Engineer: A binder to this site on the bacterial pyrroloquinoline quinone biosynthesis protein PqqD must cover greasy side chains on strands and a helix while accommodating the acidic and polar groups around them.

The target sequence is: MNYVLNEEKMFADVTDGIAIIINSETGIYYGLNGLGTAVYENLMNGSSVEEVLSALKSISGVPADMEAKLNEFISKLVNYELIMEGPSTSAEANFDSSVAAEENFEMLVNEYNDAQELLLADPIHEVKEETGWTPEKDSIGYSKEETREREEKMEG

The starting nanobody, numbered sequentially rather than by an antibody scheme, is: DVQLVESGGGLVQPGGSLRLSCAASGLDSDNYQMGWFRQAPGKEREFIGAIILIFDMTFYAVSEKGRFTISRDNSKNTLYLQMNSLRPEDTAVYYCAAGEMLPPMKFEEEDYDYWGQGTLVTVSS

Here is the predicted structure of the unmutated complex.
């Protein structure tokens, strides 16, 4: 079975091995963990679920229930309408075994209805320091007071 | 005070390319989304694409996917729109916009609090 992004509804991008998918109709964000992102990327590159499963099973330490875990994850993506059935394609699926091991072979998709929840759950927001737009420490949250102070400083 | 200034517009032949710039000042954090919009004569302003700064992620309207690319230069606080394979229907005033990340965010005009004055792109032979 092959899947594609539901482009009529969803905006998606991947940065630093983490996918964010945004429902343009609701404004709800969906975040994938490292292994979930890798599965997503292989599907978007044209790998079938069967090819993804075969590649995952080749990784040392794969759990016996890997097929059930994968099917549950894909069902969540479909139920959120993030992905939909696509044309039949074939591509070699590739995984970084260290990512699979680090995630204990878990593929997670989390729904967020505000950016602060996402920032609290996301280990990648060191991006703030890399932009150079403001001296912002690694924040666990996004607050009204921090936003107001930032707006006041922008007068320069 | 947040200020956005677009530049790089002009006259270009069909099939040509342009890179628009948006110089941003007064943004004191990465807790913003920035977007590109355009408005052709007699039409409503339409979304082209956006970047969510904290995630360094870009998103595009389906109709523009593959021709337009959004990027940024952190050292210059500048957002870019690279436009390739330009057509006469791309003739419009192009706007840079910024809004705070206060969900729900749908990349609509009302999600953006700050707007530039626009830069005109004319695609004509």
């Amino acid at each position: 079975m092959n899947y594609v992004l539901n482009e009529e509804k969803m905006f998606a991008d991947v940065t630093d091995g983490i996918a964010i998918i945004i429902n343009s109709e609701t404004g709800i964000y969906y975040g994938l963990n490292g292994l979930g992102t890798a599965v997503y990327e292989n599907l978007m590159n044209g790998s079938s679920v069967e090819e993804v499963l075969s590649a995952l099973k080749s990784i040392s330490g794969v759990p016996a229930d890997m097929e059930a875990k994968l099917n549950e994850f894909i069902s969540k993506l479909v139920n959120y309408e993030l992905i939909m059935e696509g044309p039949s394609t074939s591509a070699e699926a590739n995984f970084d075994s260290s990512v699979a091991a680090e995630e204990n072979f878990e593929m997670l998709v989390n729904e967020y209805n505000d950016a602060q929840e996402l920032l609290l759950a996301d280990p990648i927001h060191e991006v703030k320091e890399e932009t150079g737009w403001t001296p912002e420490k690694d924040s666990i949250g996004y607050s009204k007071e921090e936003t107001r102070e930032r707006e006041e400083k922008m007068e320069g | 005070d947040v200020q956005l200034v677009e530049s790089g517009g002009g006259l270009v032949q069909p099939g040509g390319s342009l890179r628009l710039s948006c110089a941003a000042s007064g943004l004191d954090s990465d807790n913003y989304q920035m977007g590109w919009f355009r408005q052709a004569p007699g039409k409503e302003r339409e979304f082209i694409g956006a970047i969510i700064l904290i995630f360094d992620m870009t998103f595009y309207a389906v109709s523009e996917k593959g021709r337009f690319t959004i990027s940024r230069d952190n050292s210059k606080n500048t957002l870019y729109l690279q436009m390739n394979s330009l057509r006469p229907e791309d003739t419009a005033v192009y706007y840079c916009a910024a809004g705070e990340m206060l969900p729900p965010m749908k990349f609509e005009e009302e999600d953006y609090d700050y707007w530039g004055q626009g830069t005109l792109v004319t695609v004509s032979s």

Analyst: Every structure and binding effect here is computed, not measured. Each mutant is built on the best design so far and compared with it.

Engineer: In the binder's CDR3, M101 rests against target A115. Would you keep M101F or drop it?

Analyst: Drop it; predicted binding suffers. No reliable pose emerges, so I can only infer that a rigid ring fits beside the helix less well than flexible methionine.

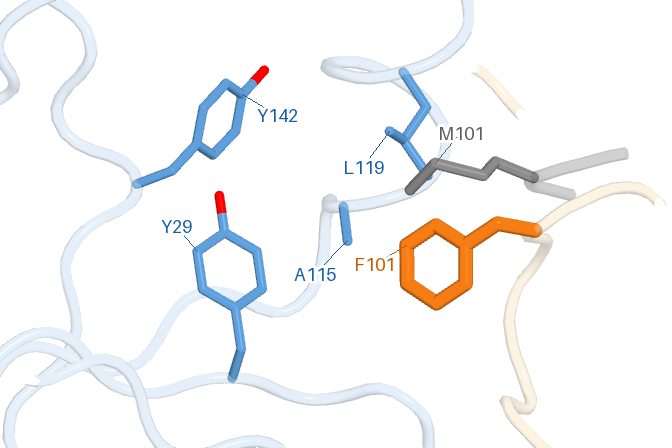
M101F is shown with the old side chain gray, the new one orange, and target Y29, A115, L119 and Y142 blue. In every panel, a dashed line is a polar contact in that particular model; a bond that most other predictions lack is treated as absent in the text.

Engineer: P104, also in CDR3, touches target G27. Is it true that P104G would leave binding unaffected?

Analyst: No, predicted binding rises, and the edit carries forward. G104 makes a backbone-to-backbone hydrogen bond with target N113, perhaps because glycine offers the flexibility and amide hydrogen that proline lacks. The pose shifts, bringing binder F55 onto target A115 and taking binder P103 off it.

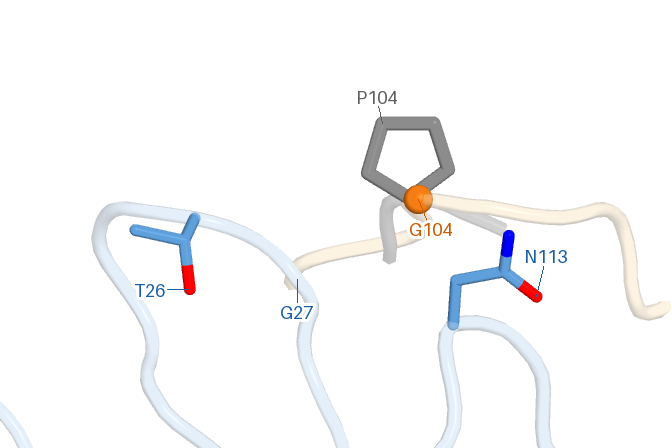
P104G is shown with target T26, G27 and N113.

Engineer: F107 in CDR3 lies against target F11 and I22. Weaker or stronger with F107Y?

Analyst: Weaker, as modelled, so F107 stays. Tyrosine keeps target I22 and hydrogen-bonds to target Y29, but loses F11 as the pose shifts. The new bond apparently fails to repay the lost aromatic packing.

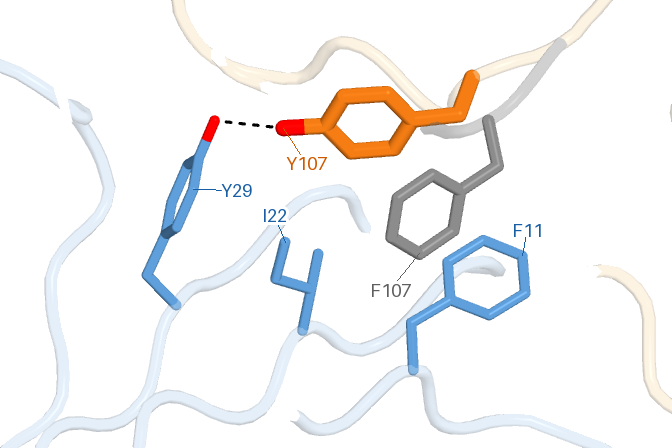
F107Y is shown with target F11, I22 and Y29.

Engineer: Consider D30L/N31V/I54F/T58L. In CDR1, D30 has no stable partner and N31 hydrogen-bonds to target Q116. In CDR2, I54 meets target A115 and L119, and T58 has a backbone hydrogen bond to target D13. Keep or drop?

Analyst: Drop it; predicted binding suffers badly, with no dependable pose. Valine lacks asparagine's polar group, and phenylalanine may crowd the helix, but no single edit can be blamed.

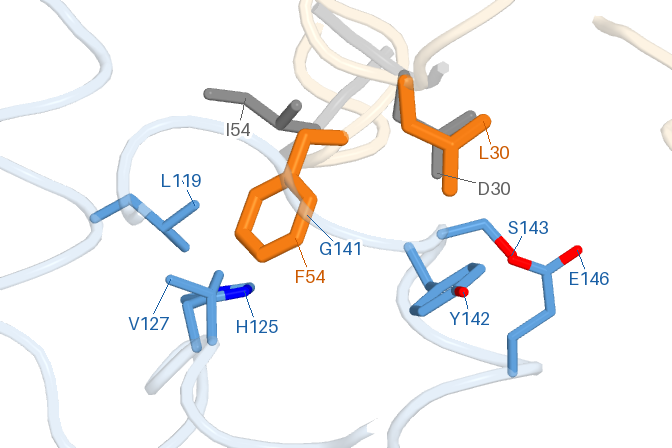
I54F and D30L are overlaid on the earlier pose, with target L119, H125 and Y142.

Engineer: M57 in CDR2 covers target D13, V14, T15 and I20, while M101 grazes target Y29, A115 and Q116. G104 bonds to target N113, and F107 meets target F11 and I22. Would M57W/M101Y/G104N/F107V leave binding unaffected?

Analyst: No, predicted binding drops steeply, and the binder cannot be placed reliably. Three positions gain bulk while another loses its ring, so both crowding and lost packing are plausible.

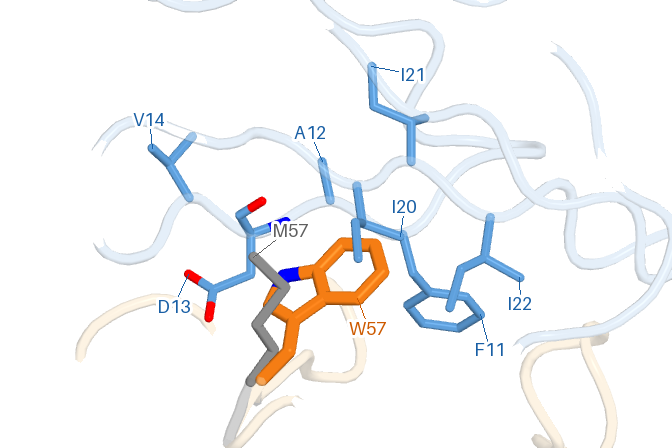
M57W is overlaid on the earlier pose, with target D13, V14, I20 and I22.

Engineer: M105 in CDR3 only brushes target G27 and Y29. Weaker or stronger with M105L?

Analyst: Much weaker in the prediction, without a trustworthy pose. Such light contacts don't explain the loss; methionine might help shape the loop.

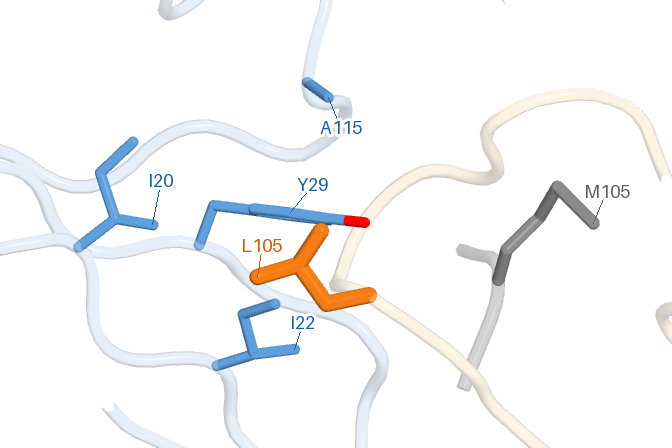
M105L is overlaid on the earlier pose, with target I20, I22, Y29 and A115.

Engineer: F55 in CDR2 sits among target I20, A115, L118 and L119. Would you keep F55I?

Analyst: Drop it; computed binding is far worse, and the pose is uncertain. The ring spans strand and helix, which the smaller, branched isoleucine probably cannot do despite being hydrophobic.

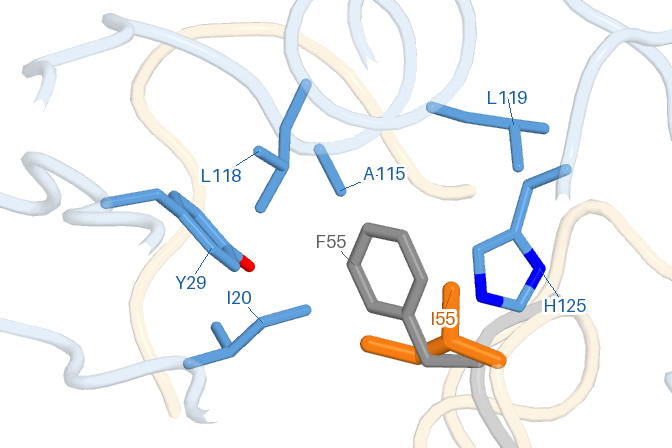
F55I is overlaid on the earlier pose, with target I20, A115, L118 and L119.

Engineer: I52 in CDR2 leans on target Y29, and G104 has its backbone bond to target N113. Is binding unaffected by I52N/G104H?

Analyst: No, it is predicted to fall sharply, with no convincing pose. Asparagine may spoil a greasy contact, or histidine may strain the loop; this mutant cannot separate the two.

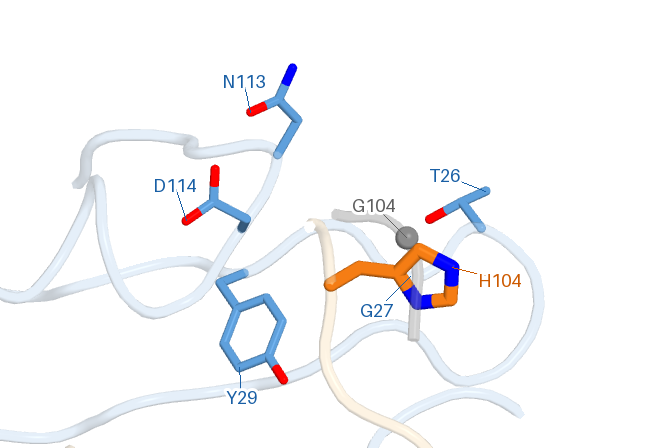
G104H is overlaid on the earlier pose, with target G27, N113 and D114.

Engineer: Binder M57 lies across target D13, V14, T15 and I20. Weaker or stronger with M57K?

Analyst: Far weaker, by prediction, and no pose is reliable. Although target D13 is acidic, lysine may pay too much to shed water beside the hydrophobic residues.

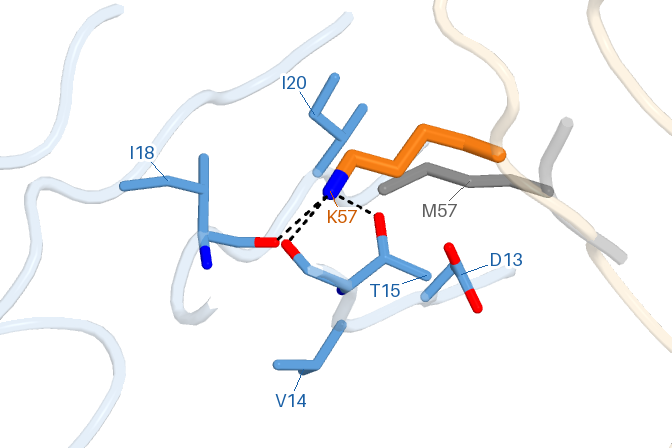
M57K is shown with target D13, V14, T15, I18 and I20.

Engineer: Take I52L/I54M/M57R/M101L. I52 touches target Y29, I54 meets target A115 and L119, M57 covers that patch around target D13, and M101 makes only glancing contacts. Keep or drop?

Analyst: Keep it; predicted binding improves greatly, making this the best design so far. R57 forms a salt bridge with target D13, hydrogen-bonds to the target backbone at D13 and I18, and touches I20. M54 meets target Q116 and L119, L101 settles on target A115, and L52 skims target I22 and Y29. The shifted pose loses binder T58's backbone bond. Better helix packing may contribute, but the edits share the credit.

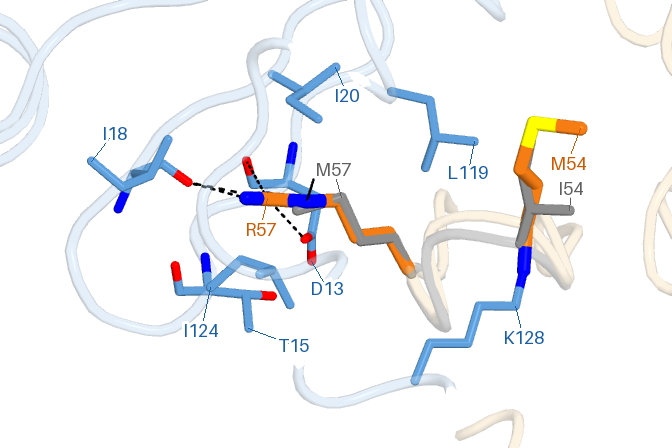
M57R and I54M are shown with target D13, I18, I20 and L119, the old binder overlaid on the new pose.

Engineer: R57 now has that network, while binder L27, L101 and M105 touch target W133, A115 and Y29, respectively. Would L27F/R57M/L101F/M105F leave binding unaffected?

Analyst: No, predicted binding drops heavily, in a different pose. F27 has no lasting contact, M57 moves to target F11, I22 and S24, F101 meets target I20 and Y29, and F105 has a backbone hydrogen bond to target Y29. The added rings may not fit the previous arrangement.

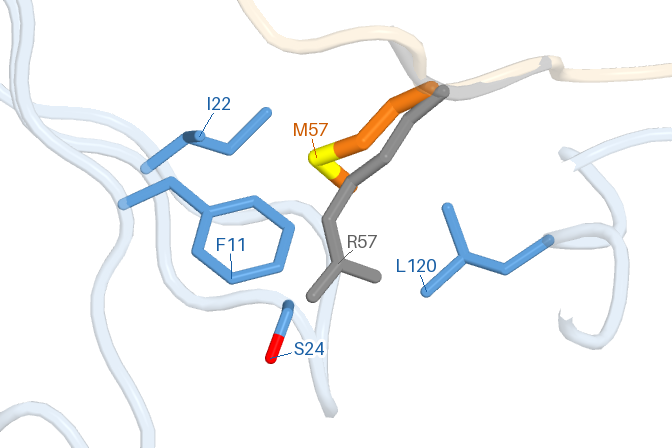
R57M is shown with target F11, I22, S24 and L120, the old binder overlaid on the new pose.

Engineer: Binder D28 grazes target P135, M54 meets the helix, R57 pairs with target D13, and F107 covers target F11 and I22. Weaker or stronger with D28T/M54I/R57F/F107L?

Analyst: Much weaker, as computed, with no credible pose. Removing both the salt bridge and the ring at 107 could matter, though neither is isolated here.

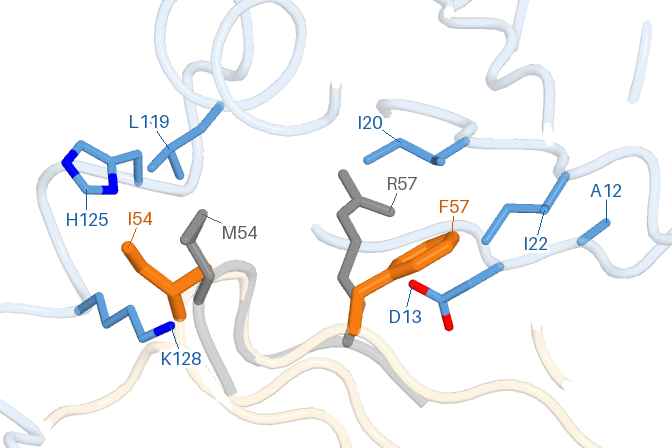
R57F and M54I are overlaid on the earlier pose, with target D13, I20 and L119.

Engineer: And R57F alone, replacing the arginine that bonds to target D13 and I18: keep or drop?

Analyst: Drop it; predicted binding suffers greatly. F57 contacts target D13, V14, T15 and I20, and binder T58 regains its backbone bond as the pose shifts. That apparently cannot replace arginine's polar bonds, or the rigid ring fits poorly.

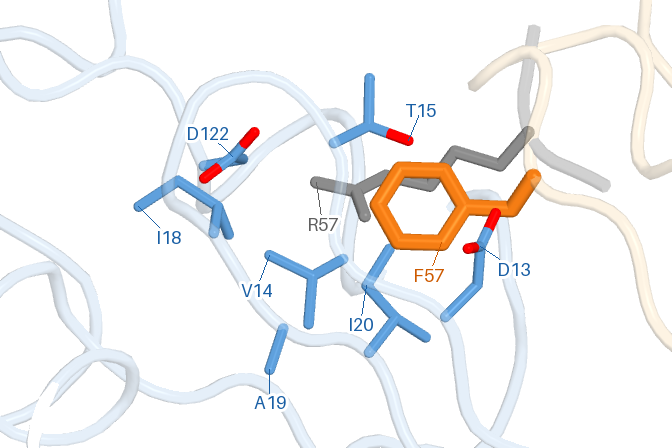
R57F is shown with target D13, V14, T15 and I20.

Engineer: Q33 in CDR1 has no consistent target contact, and R57 still pairs with target D13. Is it true that Q33V/R57M would leave binding unaffected?

Analyst: No, predicted binding rises, so both edits stay. In a different pose, M57 nestles against target A12, D13, I20 and I22, while V33 has no regular partner either. The salt bridge therefore seems dispensable. Valine might act through loop shape, but neither edit earns the credit alone.

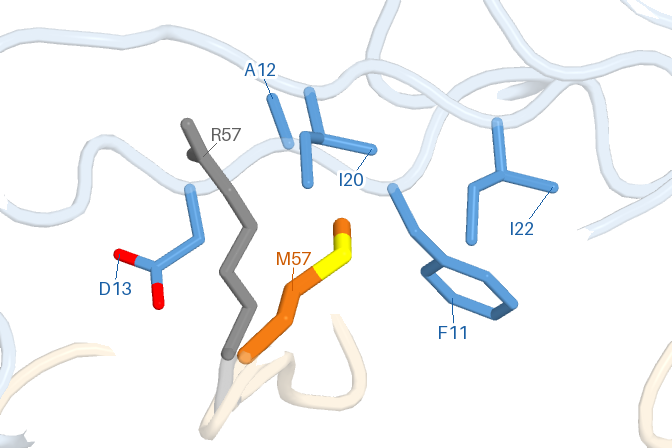
R57M is shown with target A12, D13, I20 and I22, the old binder overlaid on the new pose.

Engineer: D56 in CDR2 lightly touches target D13 and T15, and binder G104 now just skims target T26, G27 and N113. Weaker or stronger with D56Q/G104A?

Analyst: Much weaker in the prediction, with no dependable pose, so neither edit stays. Those faint contacts don't account for the loss. Even alanine's methyl group might hinder a loop shape that glycine allows, but the glutamine could equally be responsible.

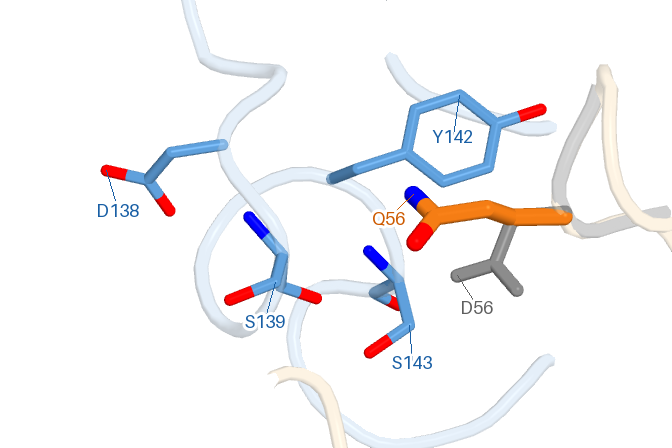
D56Q is overlaid on the earlier pose, with target D138, S139, Y142 and S143.

Engineer: Which design ranks highest overall?

Analyst: The Q33V/R57M mutant, which differs from the start by Q33V/I52L/I54M/M101L/P104G. Its predicted binding is far better than the start's, and its interface is modelled with confidence.

Its sequence is: DVQLVESGGGLVQPGGSLRLSCAASGLDSDNYVMGWFRQAPGKEREFIGAILLMFDMTFYAVSEKGRFTISRDNSKNTLYLQMNSLRPEDTAVYYCAAGELLPGMKFEEEDYDYWGQGTLVTVSS

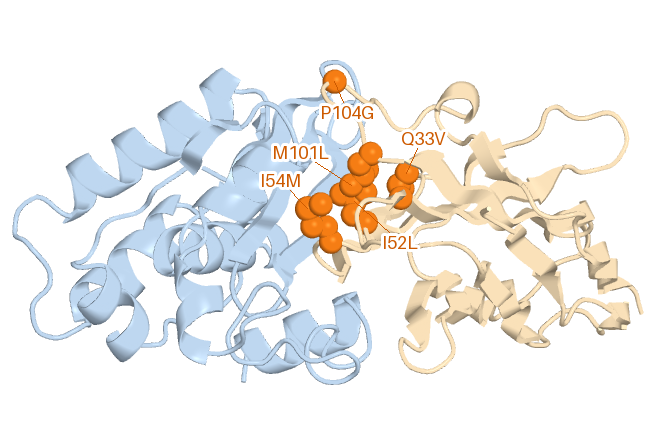
The whole complex shows the target pale blue, the binder pale orange, and side chains that differ from the start as orange spheres.

Engineer: What does this target want from a binder?

Analyst: The predictions favor closely fitted hydrophobic coverage. Binder F55 bridges target I20 and the helix, while binder F47, F59 and F107 gather around target F11. Binder L52 on target Y29 and M54 on target A115 and L119 suit the site, though they and L101 are supported only as a group. Binder T58 and K106 add hydrogen bonds involving backbone, to target D13 and E25 respectively.

The predictions also favor glycine at binder position 104, methionine at 105, and a flexible methionine or, in some settings, arginine at 57. They argue against lysine or phenylalanine at 57, isoleucine at 55, phenylalanine at 101, leucine at 105 and tyrosine at 107.